# Fitting a nanobody to the helices and strand of a VRR-NUC domain

This site on a VRR-NUC domain-containing protein mixes small hydrophobic patches with many charged side chains, most of them acidic. A binder has to cover the nonpolar surface while compensating any polar group that it takes away from water. The binder here is a nanobody (VHH). All structures and binding effects below come from a structure prediction model, not from experiments.

Target sequence: MIRQYLAVRGIESVHVPNGAVLAGDSKARGQQMNTLKGQGLKLGFPDLIAFAPKGQIGFIEVKSESGRVSDDQKACHEWLIVLGHKVSVCRSIEDVAETLEAWGWA

Starting nanobody: QLQLVESGGGLVQAGGSLRLSCTASGFTLRMGWFRQGPGKEREFVASISYTGRDIYYADSVKGRFTISRDNAKNTLYLQMNSLKSEDTAVYYCAATNEVRDPGLPYADYWGKGTRVTVSS

This is the structural model for those sequences.
Amino acid sequence: MIRQYLAVRGIESVHVPNGAVLAGDSKARGQQMNTLKGQGLKLGFPDLIAFAPKGQIGFIEVKSESGRVSDDQKACHEWLIVLGHKVSVCRSIEDVAETLEAWGWA
Amino acid sequence: QLQLVESGGGLVQAGGSLRLSCTASGFTLRMGWFRQGPGKEREFVASISYTGRDIYYADSVKGRFTISRDNAKNTLYLQMNSLKSEDTAVYYCAATNEVRDPGLPYADYWGKGTRVTVSS
């Protein structure tokens, strides 16, 4: 729904597969997580990367009405913002519309 | 770390005015002000959306305080008029990555605060 809305607005988006499915007991899962982190997995990375003309990008964290932003997500969001990127937590199409206006894409 | 730096606090006589400013070191969506008086819990004062179309005030400050922002400067303002002794507090700038009002008791980023003292 959000990605479809972005597409109608001419904004390409890429879903980032943040939720790694880990198998086995806790030791096996810990080893898998360490491997993924060594390969560049960033805990809490936003769900969507949005792309607009002229090299513009932005990051969208998608949440349900009651969903909470985790500590890992908050830390990652701050990291991106300090680097000069734009991050928004969106819970509806209305949130996305306001986000695009705030980013100067609408 | 995202920095929120408040300024403009000070000593002012009751009935007077003071303008607080807060500069953010990065992009923020919703911003707001909280305050903590002596011996009290931190309380919400005001918040404003990025576009300025969605503004909330605590009942205790409505009609006396005005929140605004200048997005080109990444700066949030609080104009405080008709100040009362009960407005004495440390005022904190706050920001969130949320578009909608997050329910006021929380924010993702906080400034160090600026002290406002209202004397009679």
């Amino acid at each position: 729904m959000i990605r479809q809305y972005l597409a109608v607005r001419g904004i390409e988006s890429v879903h980032v597969p943040n939720g790694a499915v880990l198998a086995g007991d806790s030791k096996a899962r810990g080893q898998q997580m360490n491997t993924l982190k060594g390969q560049g997995l960033k805990l809490g990375f936003p769900d969507l990367i949005a792309f607009a003309p002229k090299g513009q990008i932005g990051f969208i964290e998608v949440k349900s009405e009651s969903g909470r932003v985790s500590d890992d997500q908050k830390a990652c969001h701050e990291w991106l913002i300090v680097l000069g990127h734009k991050v928004s937590v969106c819970r509806s199409i209305e949130d996305v519309a306001e986000t695009l206006e705030a980013w100067g894409w609408a | 770390q995202l920095q929120l730096v408040e300024s403009g606090g000070g000593l002012v006589q009751a009935g007077g005015s003071l303008r607080l400013s807060c500069t953010a070191s990065g992009f923020t969506l919703r911003m707001g002000w909280f305050r903590q008086g002596p011996g009290k819990e931190r309380e919400f004062v005001a918040s404003i959306s990025y576009t300025g179309r969605d503004i909330y005030y605590a009942d205790s400050v409505k009609g006396r305080f005005t929140i605004s922002r200048d997005n080109a400067k990444n700066t949030l303002y609080l104009q405080m008029n008709s100040l009362k002794s009960e407005d004495t507090a440390v005022y904190y700038c706050a920001a969130t990555n949320e578009v909608r009002d997050p329910g006021l008791p929380y924010a993702d980023y906080w400034g160090k605060g600026t002290r406002v003292t209202v004397s009679s």

Numbering runs sequentially along each chain, without an antibody scheme. All mutations are in the nanobody, and each variant is built on and compared with the best design so far, called the reference.

## CDR3 and CDR1 against the target's helices

Aspartate in place of Arg100, in CDR3, ranks lower. The arginine forms a salt bridge with target Asp95 while lying against the like-charged target Arg91. The model cannot place the aspartate variant confidently, so its contacts offer no explanation.

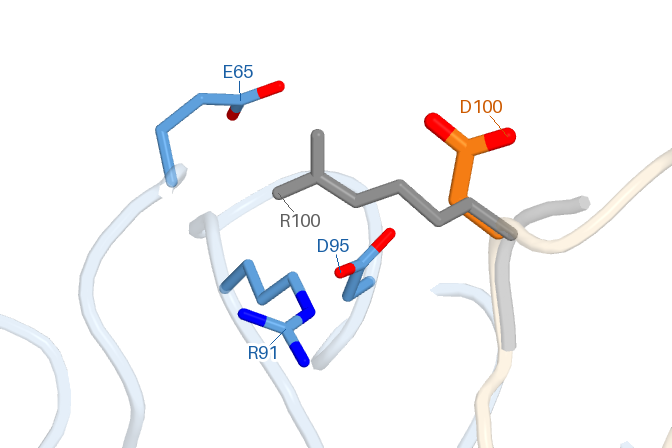
Aspartate (orange) in place of Arg100 (gray), with target Glu65, Arg91 and Asp95 in blue. Dashes in these pictures mark polar contacts in a single prediction; a bond that most other predictions lack is treated as absent in the text.

Leucine in place of Thr28, in CDR1, ranks higher and becomes the reference. Threonine has no consistent partner, whereas leucine just reaches target Ile81, and binder Asp108 now rests against target Lys74. The leucine's contact is slight, so it may also help by changing how the loops sit.

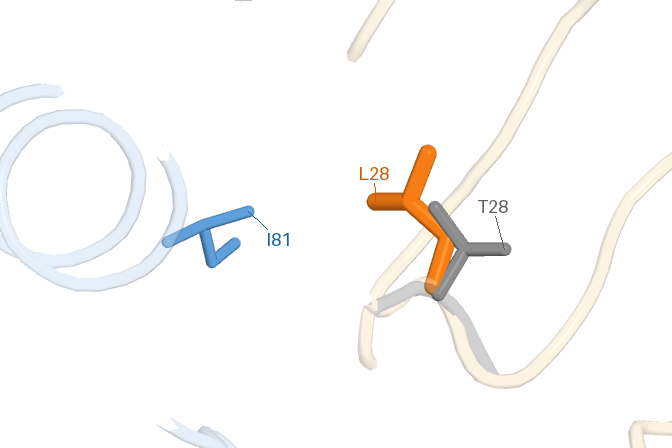
Leucine in place of Thr28, with target Ile81.

With asparagine in place of Arg100, predicted binding is essentially unchanged. In this reference the arginine pairs with target Glu65 and Asp95, and the shorter, neutral amide only grazes the latter. Those salt bridges seem to add little, as is common when water competes for the charges.

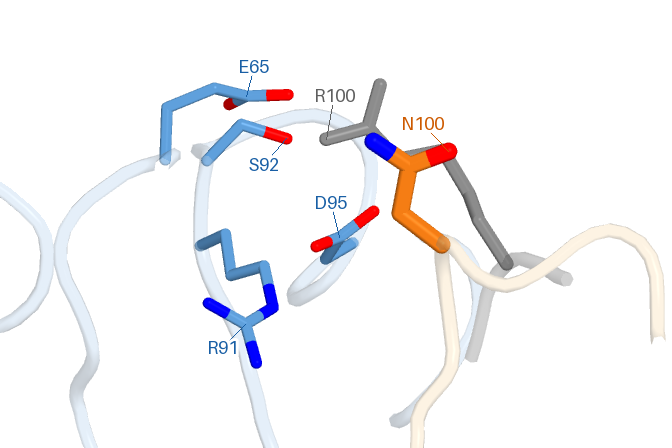
Asparagine in place of Arg100, with target Glu65, Arg91, Ser92 and Asp95.

Alanine in place of Pro102, further along CDR3, ranks about the same. Neither residue keeps contact with the target, and the loop apparently does not need proline's rigidity.

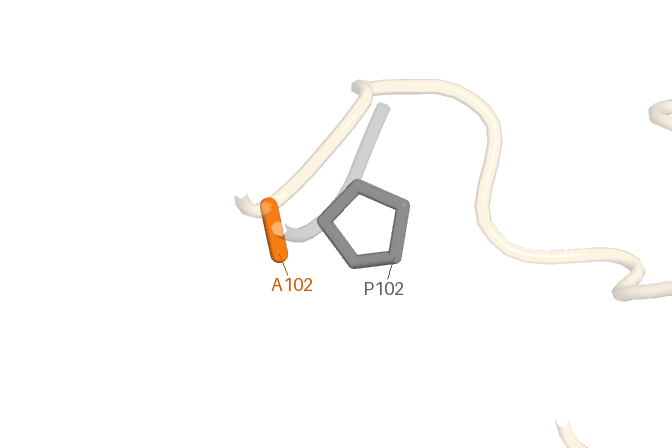
Alanine in place of Pro102, with no target residue near enough to draw.

Leucine in place of Val99 leaves the ranking level. Both side chains lie against target Asp95 and Glu98, so the extra carbon finds no new partner.

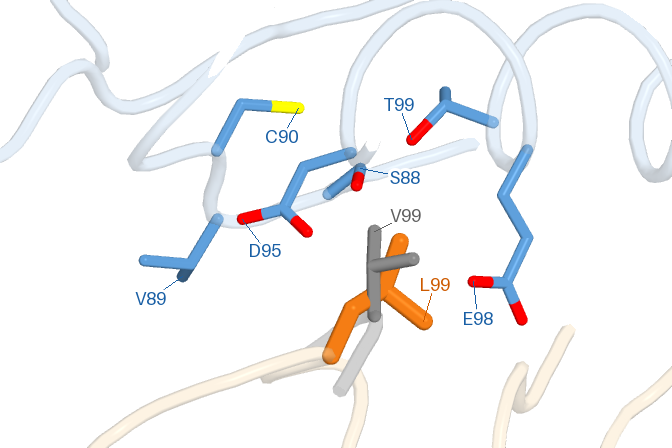
Leucine in place of Val99, with target residues including Val89, Asp95 and Glu98.

Glutamate in place of Arg100 is about as likely to bind, by the model. It gives up the salt bridges and puts a negative charge near target Asp95. Since that is tolerated, repulsion alone is a poor explanation for the aspartate result, which also comes from a different reference.

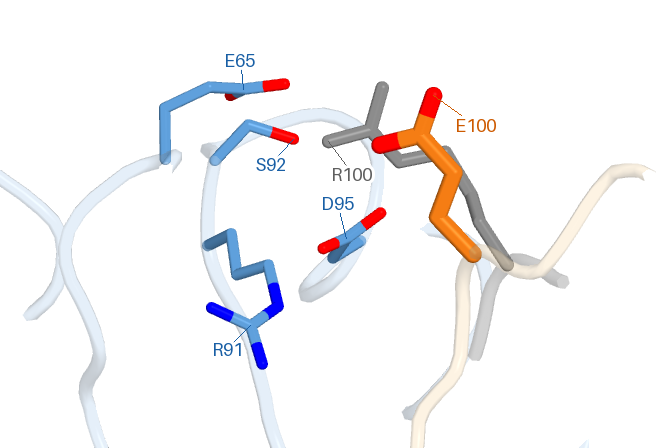
Glutamate in place of Arg100, with target Glu65, Arg91, Ser92 and Asp95.

Lysine in place of Arg100 makes no clear difference to predicted binding. It keeps the ion pair with target Glu65 and loses the one with target Asp95. The reference retains arginine.

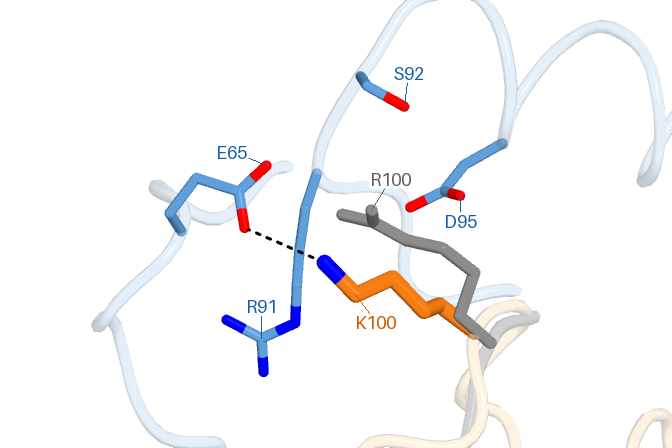
Lysine in place of Arg100, with target Glu65, Arg91, Ser92 and Asp95.

## Aromatic side chains at the interface

Methionine in place of Tyr50, in CDR2, reduces predicted binding. Either residue sits against target Ala102, and binder Thr51 now touches that alanine too. The contacts do not explain the drop, though a rigid ring may cover this surface better than a flexible chain.

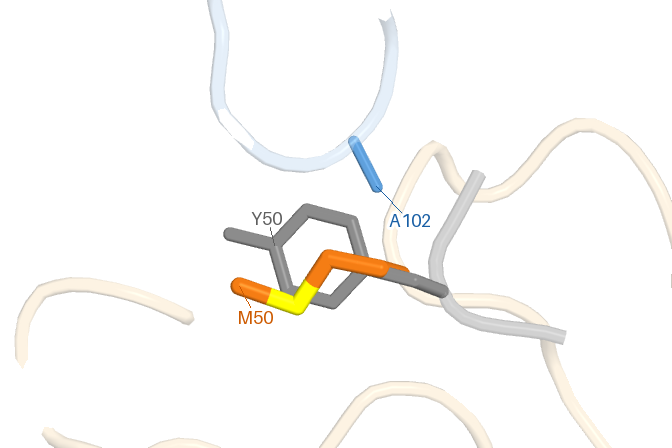
Methionine in place of Tyr50, with target Ala102.

The variant with tyrosine in place of Phe27, in CDR1, ranks worse. Phenylalanine nestles among target Lys86, Ala102 and Trp103. Tyrosine keeps the lysine and tryptophan contacts but trades packing against the alanine for a hydrogen bond to its backbone. That bond probably does not repay the lost packing and the cost of desolvating a hydroxyl.

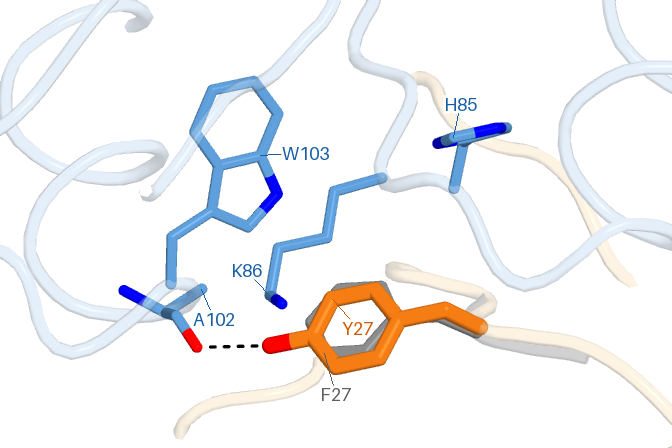
Tyrosine in place of Phe27, with target His85, Lys86, Ala102 and Trp103.

Methionine in place of Tyr109, at the end of CDR3, ranks lower. Tyrosine lies across target Lys74, Glu78 and Ile81, along one face of a helix. Methionine makes no lasting contact, suggesting that the broad ring is what holds this position against the helix.

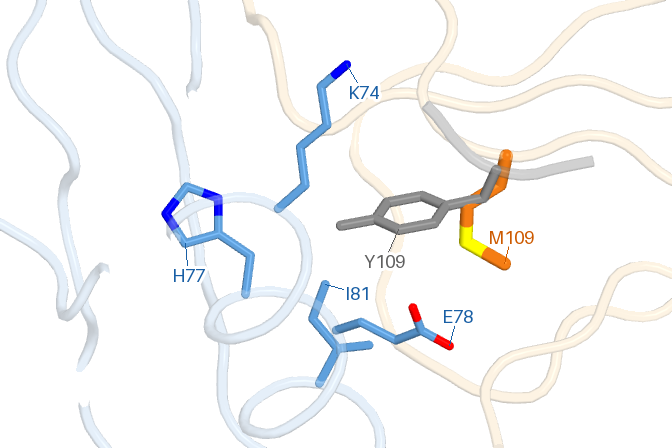
Methionine in place of Tyr109, with target Lys74, His77, Glu78 and Ile81.

## CDR3 along the target's strand

Isoleucine in place of Asn97 makes the design less likely to bind, by the model. The main-chain hydrogen bond with target Val89 survives, and isoleucine adds packing against target His77, Ile81, Val87 and Val89. Binder Arg100 loses its salt bridge to target Asp95, but other variants tolerate that loss. Perhaps the branched side chain fits awkwardly despite touching more of the target.

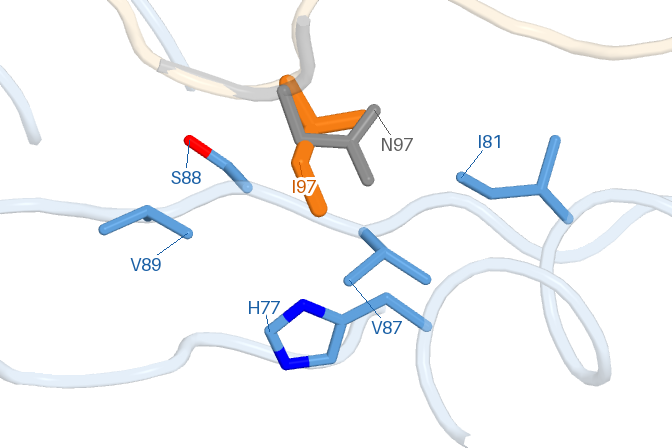
Isoleucine in place of Asn97, with target His77, Ile81, Val87, Ser88 and Val89.

Tryptophan in place of the binder's Glu98 improves predicted binding and is carried forward. Glutamate touches target Val89 and forms a salt bridge with target Arg91. The indole gives up that charge pairing but lies against both residues and reaches target Lys63, Arg68 and Val69. Binder Arg100 also gains a salt bridge to target Glu98. Covering the valines and the long stems of the basic residues plausibly outweighs the lost ion pair.

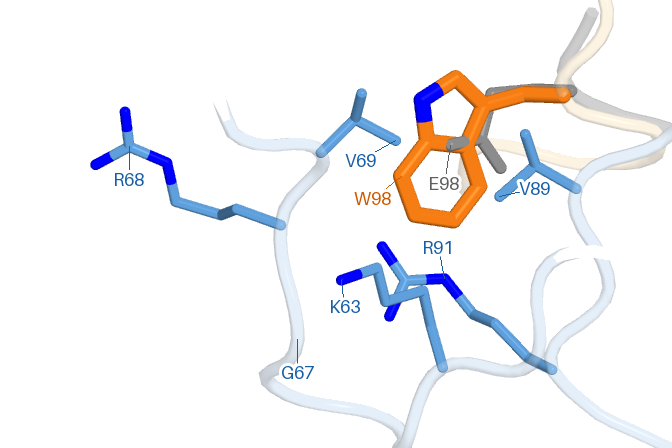
Tryptophan in place of binder Glu98, with target Lys63, Gly67, Arg68, Val69, Val89 and Arg91.

## CDR1 near target Ile81 and Ser88

Leucine in place of Gly26 ranks far worse. Glycine only skims target Ile81, while leucine presses against target Ile81 and Val82. Elsewhere, binder Leu2 loses its hydrogen bond and packing with target Glu78, and binder Phe27 leaves target Lys86. Binder Ser49 and Thr51 gain contacts with target Glu98. This pattern suggests that the added bulk, or the loss of glycine's backbone freedom, tilts the nanobody.

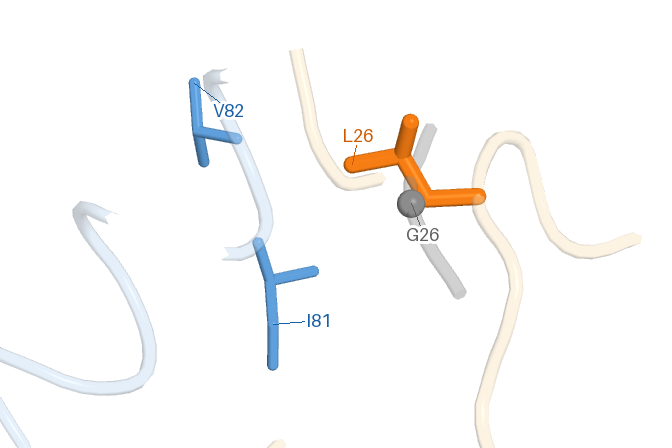
Leucine in place of Gly26, with target Ile81 and Val82.

Predicted binding is greatly reduced with threonine in place of Leu28, a return to the starting residue. The light touch on target Ile81 disappears, as does a hydrogen bond from binder Asn97 to the backbone of target Val87. So large an effect from so small a direct contact suggests that leucine helps organize the neighbouring loops.

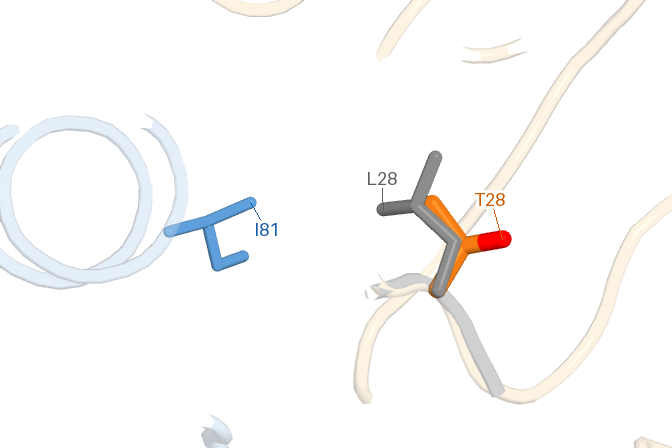
Threonine in place of Leu28, with target Ile81.

Histidine in place of Leu29 ranks level with the reference. Leucine rests on target Ser88, whereas histidine hydrogen-bonds to it and reaches target Thr99. The exchange appears roughly even, and leucine stays.

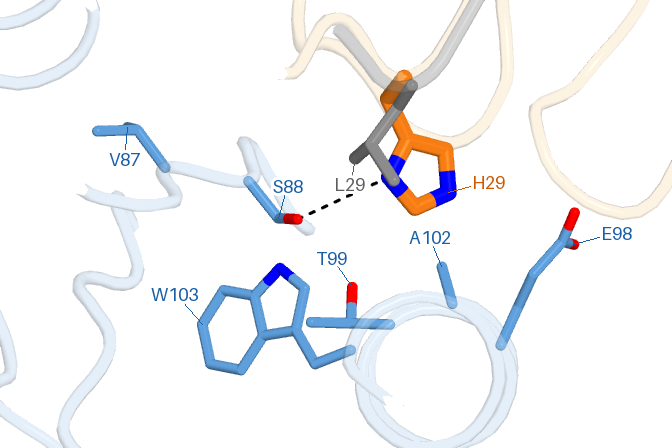
Histidine in place of Leu29, with target residues including Ser88 and Thr99.

## The acidic patch and the helix bearing target Lys74

Histidine in place of Arg100 leaves predicted binding about where it is. Arginine here forms salt bridges with target Glu94, Asp95 and Glu98, and histidine hydrogen-bonds to the latter two. Arginine's partners shift between references, which fits a mobile, replaceable side chain.

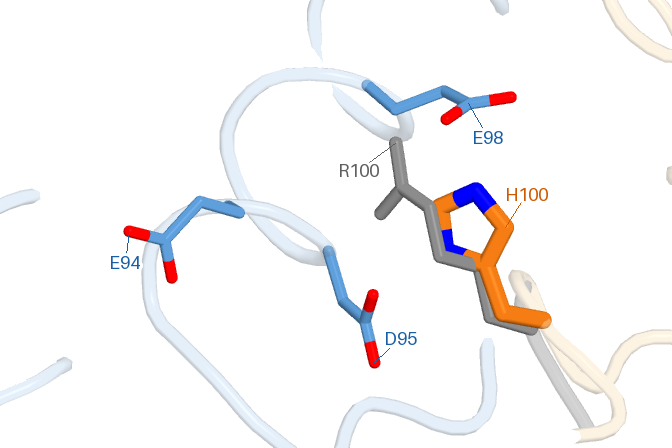
Histidine in place of Arg100, with target Glu94, Asp95 and Glu98.

Glutamine in place of Trp98, together with tyrosine in place of Asp108, ranks better, and both CDR3 mutations enter the reference. Glutamine covers less than tryptophan, dropping target Lys63 and Arg68, but stays against target Val69 and Val89 and hydrogen-bonds to target Arg91. At position 108, packing against target Lys74 gives way to a hydrogen bond from the binder's backbone.

Binder Leu28 and Asn97 also settle against target Ile81, and the asparagine bonds to target His77 while leaving target Val87. Binder Arg100 loses its pairing with target Glu98. A closer fit to the helix may explain the gain, but neither mutation is tested alone, so neither can take the credit.

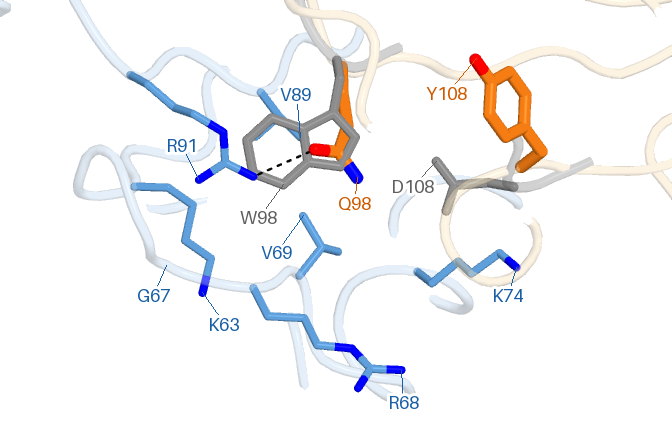
Glutamine in place of Trp98 and tyrosine in place of Asp108, with target residues including Val69, Lys74, Val89 and Arg91.

Isoleucine in place of Leu28, together with arginine in place of Tyr109, ranks worse. Isoleucine loses leucine's contact with target Ile81. Tyrosine lies against target Lys74 and Glu78 and bonds to that lysine's backbone, whereas arginine only brushes target Glu78 and Val82. Binder Leu2 parts from target Glu78 and binder Phe27 from target Lys86, while binder residues 49 to 51 gain hydrogen bonds to target Glu98. The shift resembles the one seen with leucine at position 26, and either mutation could be responsible.

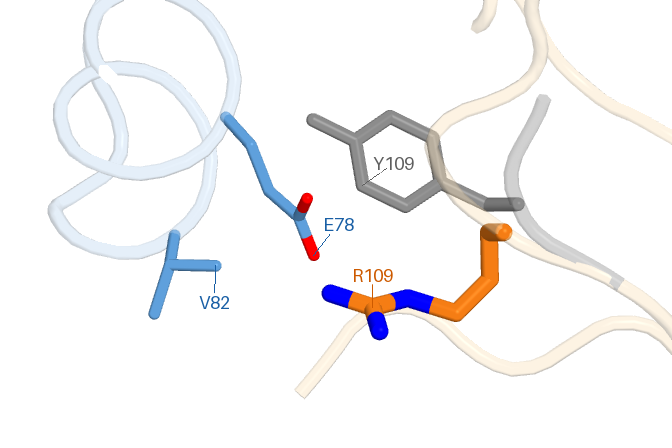
Arginine in place of Tyr109, with the old binder laid onto the new pose and target Glu78 and Val82 drawn.

## The whole interface

The best design carries leucine in place of Thr28, glutamine in place of Glu98 and tyrosine in place of Asp108. It ranks far higher than the starting nanobody, and its interface is predicted with confidence.

Final nanobody: QLQLVESGGGLVQAGGSLRLSCTASGFLLRMGWFRQGPGKEREFVASISYTGRDIYYADSVKGRFTISRDNAKNTLYLQMNSLKSEDTAVYYCAATNQVRDPGLPYAYYWGKGTRVTVSS

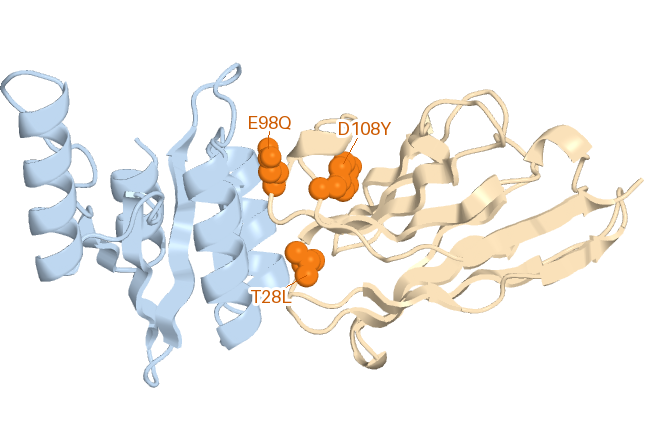
The final complex, with the target pale blue, the binder pale orange and side chains that differ from the start as orange spheres.

The predictions favor a binder whose CDR3 backbone pairs with target Val89 through positions 97 and 99. Beside that pairing, they prefer asparagine to isoleucine at 97. At 98 they favor a side chain that reaches target Val69 as well as Val89 and Arg91, with glutamine doing best in the company of Tyr108.

Around this centre, the model favors Phe27 against target Lys86, Ala102 and Trp103, Leu28 against target Ile81, Tyr50 on target Ala102, and Tyr109 across target Lys74 and Glu78. Binder positions 29, 99 and 102 tolerate the substitutions tried, and position 100 accepts positive, neutral or negative side chains, although aspartate ranks lower in the starting design.

The changes to avoid, by these predictions, are bulk at 26, a hydroxyl on the ring at 27, threonine at 28 and methionine in place of Tyr50 or Tyr109. An added contact is best judged by what happens to the rest of the modelled interface.